User: The target is methylated-DNA--protein-cysteine methyltransferase from Paenibacillus.

Target sequence: MNMNINQSPNRNMIYHHTLNLGNREWTLWASNKGLIRVSYPQDGGQLPAAWLKMYAPDYEFLEGARRFEQLGVIELLRRYFDGETVDFNSLALDLWGTPFQQEVWRGLLTIPHGEVATYKELAARIGRPLAVRAVGTANGQNPLPVIVPCHRVIGANGTLTGYRGGLQLKQELLQLEGILNVKAAGHERFAF

Starting binder: QMSSEALEYLKEKADELKEEFKLDDEQLIAVFARFFGDIKDWNLEELKIFIADVKSILEILKNN

This is the structural model for those sequences.
């Protein structure tokens, strides 16, 4: 029984909405403070149980597009997948992570559309030039792919390495941004 | 490859965390594996970051 029907200010709510973007199904997740996660298509619209127990042990879930339309994220994502240059930095983000993870993810937001950085360059950019491996781990744990552009981080010599959503998807995102045909040997490598 | 200095740091800090949060080895390893991945090649600066992050997670879990 809902004790606070129509009077609740959505305390402890996690909103979610699944939509088709770029011929794939993506799930958006938000709290009352902003976007908390974007699930890759292969994740099936689920949140990791351990992550939920750590950051949201008592949250309730509500499906619906309205919250995400109000955040402005749906229009920006559609324009992005249509190939437009989009700046996601206006979106309200609610980053659930450790202090170091958040440093790395905020550093990712400084990599502009159509540009890439190596892991070493990102580590230097956030003021932690000796923490390249730790930066790489945090990059892979990014809760908000596409919006927080972990796909813009590449290996040394411009090689396409590691992406939790799969290397084909990473290549497609880079191609949408005009970073094309960097496969020197015909595999998923990039040259810059 | 982890240096002997980095390994000694990790061992000392792991013992301190277990004592402070009343954990056994399995509980601490579960936190490590769930949130941080493979740290065997991390340098001392990275291990300091790792320990601080693990502590922040343990504080959150203690309060849940």
């Amino acid at each position: 029984m809902n004790m606070n029907i129509n009077q609740s200010p959505n305390r402890n709510m996690i909103y979610h909405h699944t939509l088709n973007l770029g011929n794939r199904e993506w799930t958006l997740w938000a709290s009352n403070k902003g976007l908390i996660r974007v699930s890759y298509p292969q994740d099936g619209g689920q949140l990791p149980a351990a992550w939920l127990k750590m950051y949201a042990p008592d949250y309730e879930f509500l499906e619906g597009a309205r919250r995400f339309e109000q955040l402005g994220v749906i229009e920006l994502l559609r324009r992005y997948f249509d190939g437009e240059t989009v700046d996601f930095n206006s979106l309200a983000l609610d980053l659930w992570g450790t202090p170091f993870q958040q440093e790395v993810w905020r550093g990712l937001l400084t990599i502009p559309h159509g540009e890439v950085a190596t892991y070493k360059e990102l580590a230097a950019r956030i003021g932690r030039p000796l923490a390249v491996r730790a930066v790489g781990t945090a990059n892979g744990q990014n809760p908000l792919p596409v919006i927080v552009p972990c796909h813009r981080v590449i290996g040394a010599n411009g090689t396409l390495t590691g992406y939790r959503g799969g290397l084909q998807l990473k290549q497609e995102l880079l191609q949408l941004e005009g970073i094309l045909n960097v496969k020197a040997a015909g595999h998923e490598r990039f040259a810059f | 490859q982890m240096s002997s200095e980095a390994l000694e740091y990790l061992k000392e800090k792991a013992d301190e965390l277990k004592e402070e949060f009343k954990l056994d080895d399995e509980q601490l390893i579960a936190v490590f594996a769930r949130f941080f991945g493979d740290i065997k090649d991390w340098n001392l600066e990275e291990l300091k970051i790792f320990i601080a992050d693990v502590k922040s997670i343990l504080e959150i879990l203690k309060n849940n």

Model: Every structure and outcome here is predicted, and none rests on a binding measurement.

User: What do Glu45Met, Glu46Gln and Asp53Val do to the binder?

Model: Computed binding goes down sharply, and the candidate has no reliable pose. In the parent, Glu46 hydrogen-bonds to the target backbone at Val132, Arg133 and Ala134, and Asp53 to target Thr98 and the Phe100 backbone. Removing both carboxylates probably undermines these anchors.

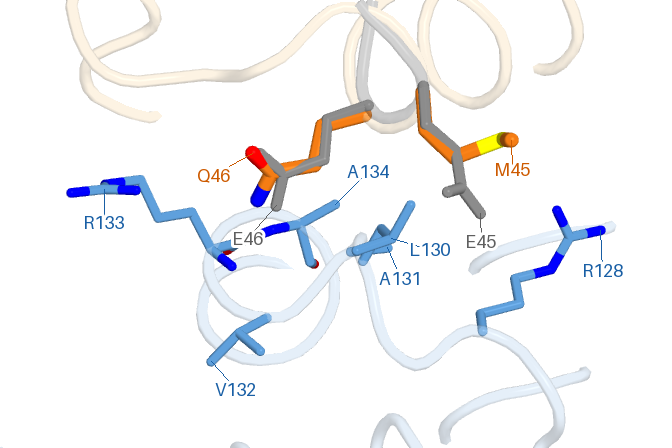
Glu46Gln and Glu45Met are overlaid on the parent's pose near target Leu130 to Ala134, with old side chains gray, new ones orange and target residues blue. These views use one predicted model apiece and draw its polar contacts as dashes; the text counts only contacts that most of the models share.

User: What about Asn43Asp, Asp53Leu and Ser56Gly?

Model: This candidate comes out far behind in the prediction and cannot be placed with confidence. Leucine cannot make binder Asp53's hydrogen bonds, and glycine may loosen the binder's third helix.

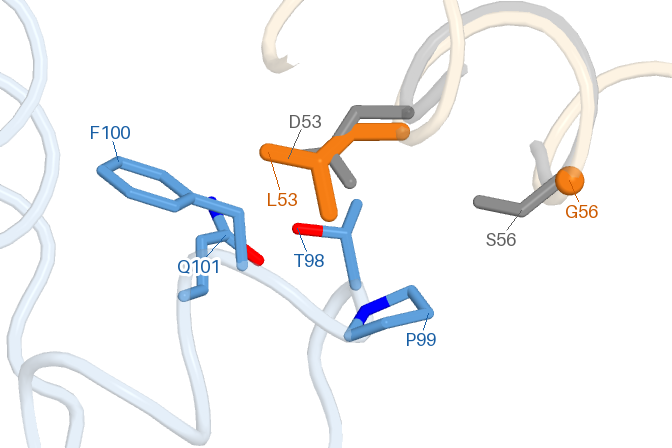
Asp53Leu and Ser56Gly are overlaid on the parent's pose near target Thr98 to Gln101.

User: And Glu45Ile, Ile49Tyr and Ser56His?

Model: They are computed to be strongly unfavorable. Binder Ile45 still touches target Leu130, Tyr49 adds a hydrogen bond to target Arg128, and His56 rests against target Thr98 and Pro99. However, binder Asp53 loses its bond to the target's Phe100 backbone. These contacts do not readily explain so large a drop.

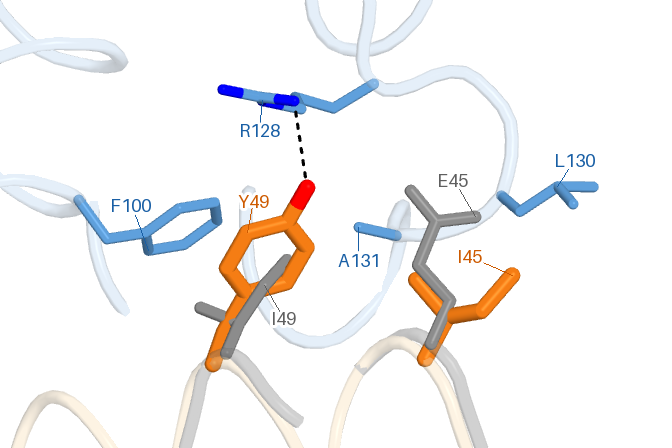
Ile49Tyr and Glu45Ile appear with target Phe100, Arg128 and Leu130.

User: How do Ile49Val, Asp53Ser and Ile57Val fare?

Model: Computed binding goes down. The shorter side chains seem to reach less well from the third helix: Val49 loses target Arg128, Val57 loses target Thr98, and Ser53 makes neither of the aspartate's hydrogen bonds.

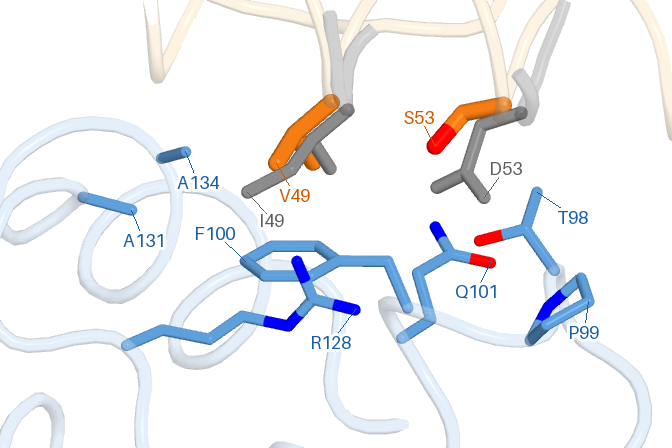
Asp53Ser and Ile49Val appear with target Thr98, Phe100 and Arg128.

User: What happens with Phe35Leu, Phe36Tyr and Glu46Pro?

Model: The prediction puts this candidate far behind, without a dependable pose. Proline removes binder Glu46's hydrogen-bonding side chain and may distort its helix, though the other substitutions could contribute.

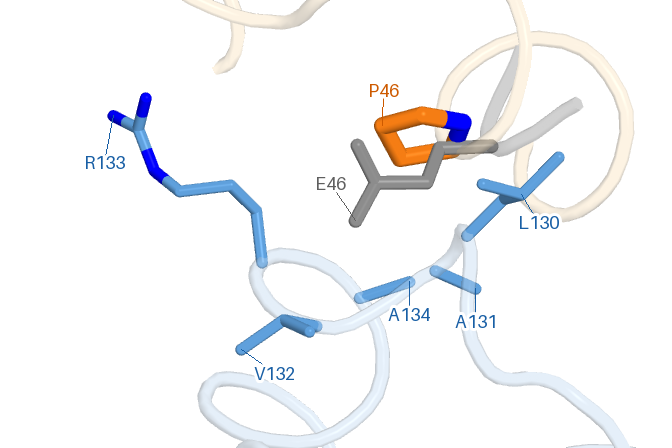
Glu46Pro is shown beside target Leu130 to Ala134.

User: What about Lys13Gly, Phe36Ala and Ser56Phe?

Model: Computed binding goes up, and this candidate becomes the parent. Binder Ser56 only grazes target Thr98 and Pro99, whereas Phe56 lies against both, and aromatic rings often suit proline. Ala36 gives up target Thr98, which binder Phe35 now contacts, while binder position 13 makes no lasting contact. The new ring plausibly helps, but its effect is not isolated.

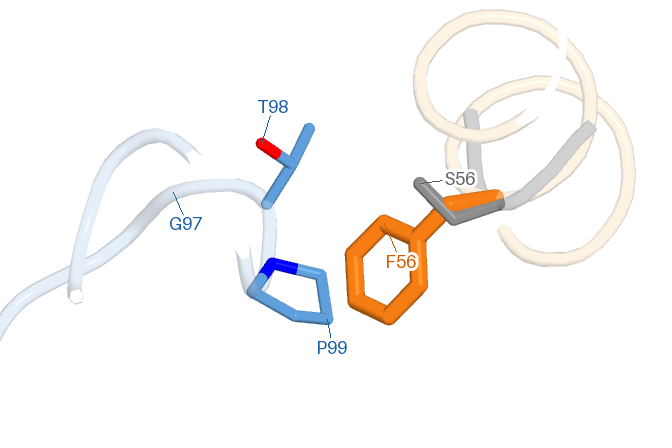
Ser56Phe is shown beside target Gly97, Thr98 and Pro99.

User: How do Asp41Glu, Trp42Tyr and Asn64Gln compare with that parent?

Model: They are computed to be unfavorable. In the binder's loop, Glu41 gains a salt bridge to target Arg133, and Tyr42 trades packing against target Thr137 for a hydrogen bond. Tryptophan's broad surface may be worth more than these polar gains, although Gln64 also shifts its hydrogen bond from the target's Lys53 backbone to Met54's.

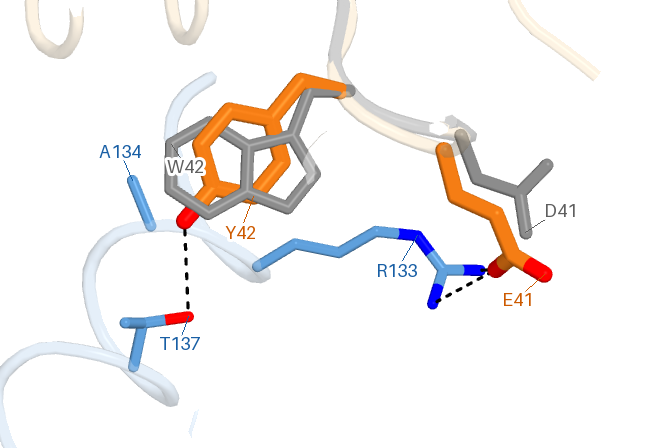
Trp42Tyr and Asp41Glu appear with target Arg133, Ala134 and Thr137.

User: And Glu46Thr, Asp53Glu and Ile60Thr?

Model: Computed binding goes down steeply, and the pose becomes uncertain. Threonine is probably too short to replace binder Glu46 against the target backbone, while Glu53 keeps its charge but may be too long beside target Thr98.

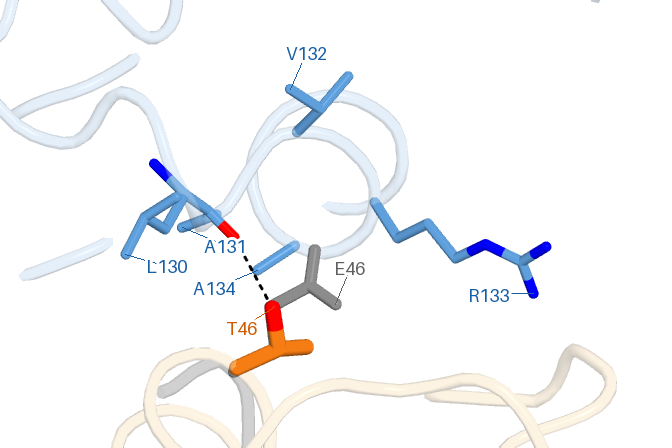
Glu46Thr is shown near target Val132, Arg133 and Ala134.

User: What do Asp41Glu, Ile49Glu and Phe56Leu do?

Model: They come out far behind in the prediction, with no trustworthy pose. Binder Ile49 normally sits against target Phe100, where a charge is probably costly, and leucine lacks the flat ring that covers target Pro99.

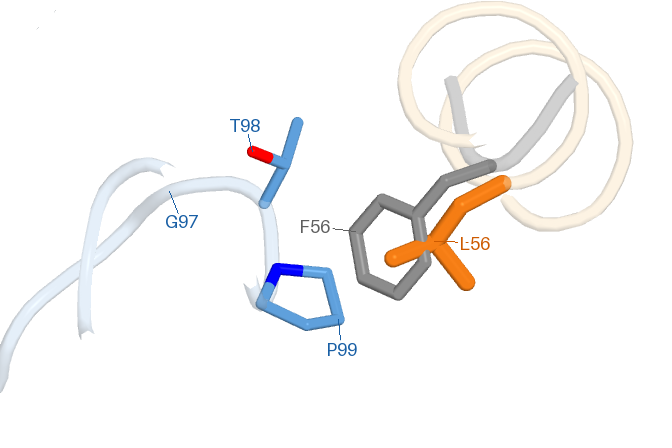
Phe56Leu is overlaid on the parent's pose near target Thr98 and Pro99.

User: How about Asp41Asn, Glu45Asp and Glu46Lys?

Model: This set is computed to be highly unfavorable, and its placement is unresolved. Lysine reverses the charge at binder position 46 and cannot accept hydrogen bonds from the target's backbone amides, a likely cause.

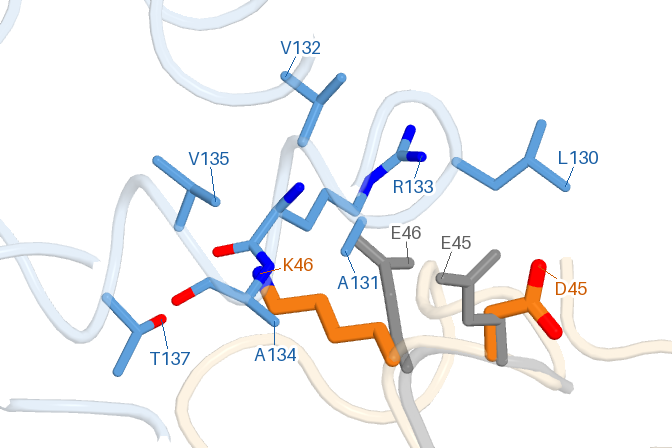
Glu46Lys and Glu45Asp are overlaid on the parent's pose near target Leu130 to Val135.

User: What happens with Leu7Gln, Arg34Phe and Phe35Ala?

Model: This candidate comes out ahead in the prediction and becomes the parent. On the binder's second helix, Arg34 touches target Met54, whereas Phe34 nestles against target Ala50, Trp51, Met54 and Tyr55, a hydrophobic patch that should suit a nonpolar ring. Ala35 loses target Thr98 but keeps its backbone hydrogen bond to target Gln141. Binder position 7 has no stable contact. Phe34 is the likeliest contributor, though it is not tested alone.

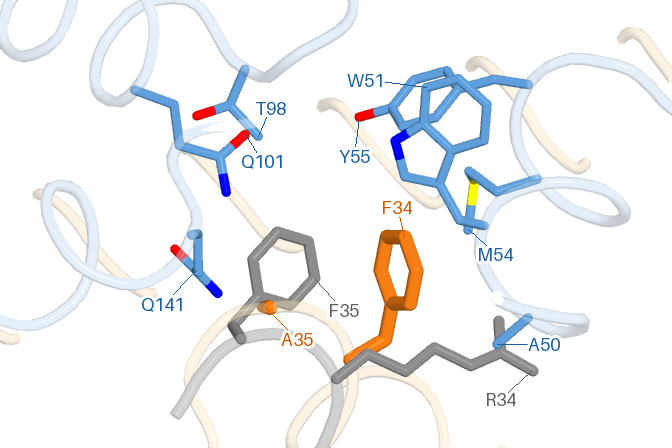
Arg34Phe and Phe35Ala appear with target Ala50, Trp51, Met54, Tyr55 and Gln141.

User: And Gly37Pro, Ile57Phe and Asn64Gln?

Model: Computed binding goes down. Binder Pro37 reaches target Thr137 and Phe57 adds target Tyr55 and Gly97, but the pose shifts. The hydrogen bonds from binder positions 35 and 64 disappear, so the added bulk may displace useful contacts.

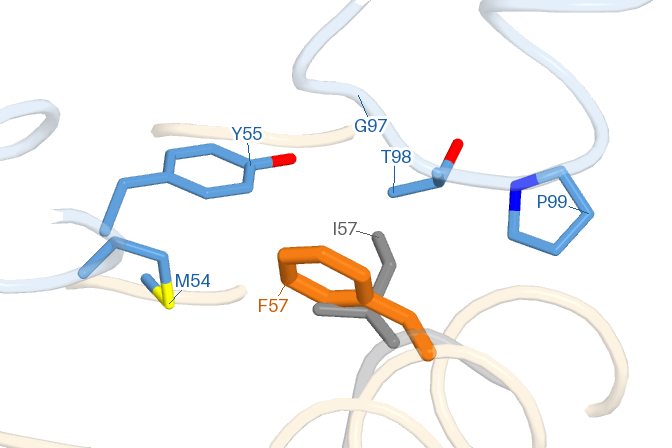
Ile57Phe appears near target Met54, Tyr55 and Thr98, with the parent overlaid on the new pose.

User: What about Asp41Leu, Trp42Glu and Glu46Ala?

Model: The prediction leaves this candidate far behind, with no convincing pose. It removes both the tryptophan lying against target Arg133, Ala134 and Thr137 and the glutamate bonded to the nearby backbone, probably releasing that side of the interface.

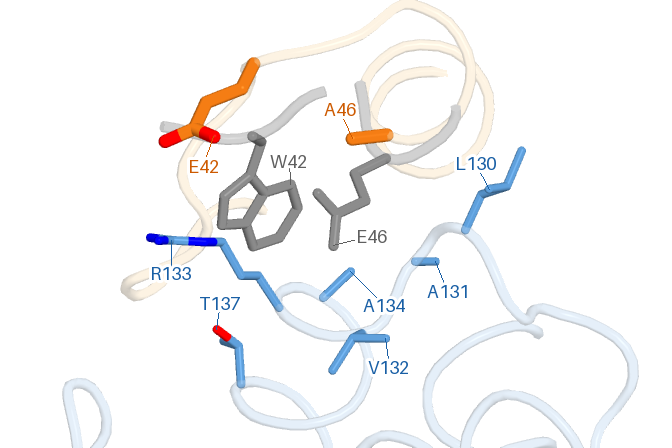
Glu46Ala and Trp42Glu appear with target Arg133, Ala134 and Thr137.

User: How do Phe34Tyr, Asn43Ala and Leu61Glu fare?

Model: They are computed to be unfavorable. Binder Tyr34 loses target Trp51 and Tyr55, perhaps because its hydroxyl fits the patch poorly. Ala43 drops the hydrogen bond to the target's Leu130 backbone, and Glu61 puts a charge against nonpolar target Met54.

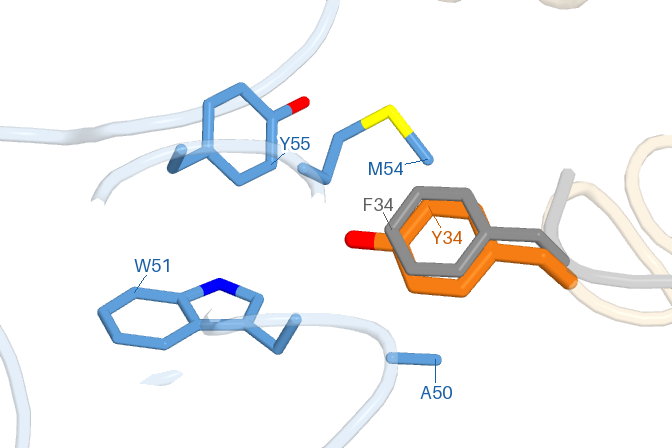
Phe34Tyr is shown beside target Ala50, Trp51, Met54 and Tyr55.

User: What do Asp41Arg, Asn43His and Leu61Met do?

Model: Computed binding goes down a long way. Binder Arg41 gains a backbone hydrogen bond to target Arg133 but brings like charges together, which probably repel. His43 loses the bond to target Leu130, while Met61 retains contact with target Met54.

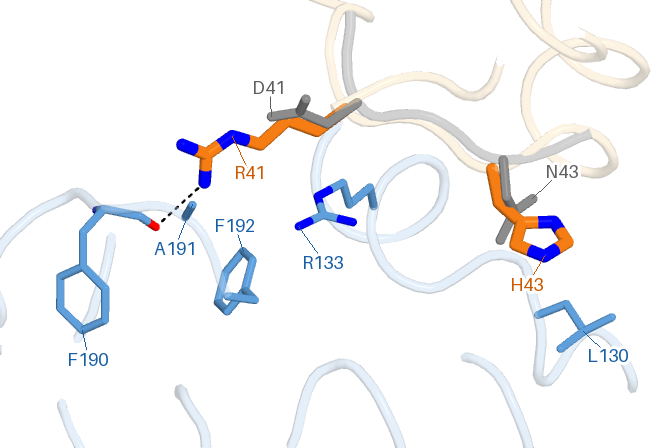
Asp41Arg and Asn43His appear with target Leu130 and Arg133.

User: Which design is best overall?

Model: The one carrying Leu7Gln, Lys13Gly, Arg34Phe, Phe35Ala, Phe36Ala and Ser56Phe comes out far ahead of the start in the prediction, with a confidently modelled interface.

Its sequence: QMSSEAQEYLKEGADELKEEFKLDDEQLIAVFAFAAGDIKDWNLEELKIFIADVKFILEILKNN

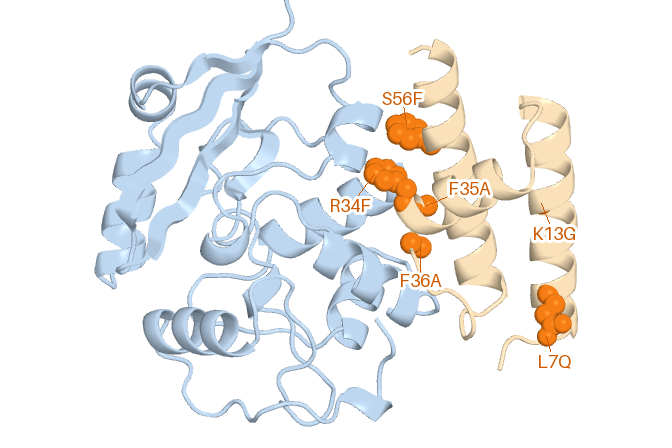
The final complex shows the target in pale blue and the binder in pale orange, with substituted side chains as orange spheres.

User: What does this target want from a binder?

Model: The predictions favor phenylalanine at binder position 34, against the target's Trp51 and Met54 patch, and at 56, over target Thr98 and Pro99. They also favor keeping hydrophobic binder residues elsewhere: Trp42 along target Arg133, Ile49 on target Phe100, and Ile57, Ile60 and Leu61 around target Met54. The preferred polar anchors on the binder are Glu46 for the target backbone from Val132 to Ala134, Asp53 for target Thr98, and Asn43 for the target's Leu130 backbone.

Because substitutions come in groups, each preference is an inference. Still, every candidate replacing binder Glu46 or Asp53 falls behind. The predictions also argue against positive charge near target Arg133, acids against target Phe100 or Met54, and bulk that adds contacts at the expense of existing hydrogen bonds.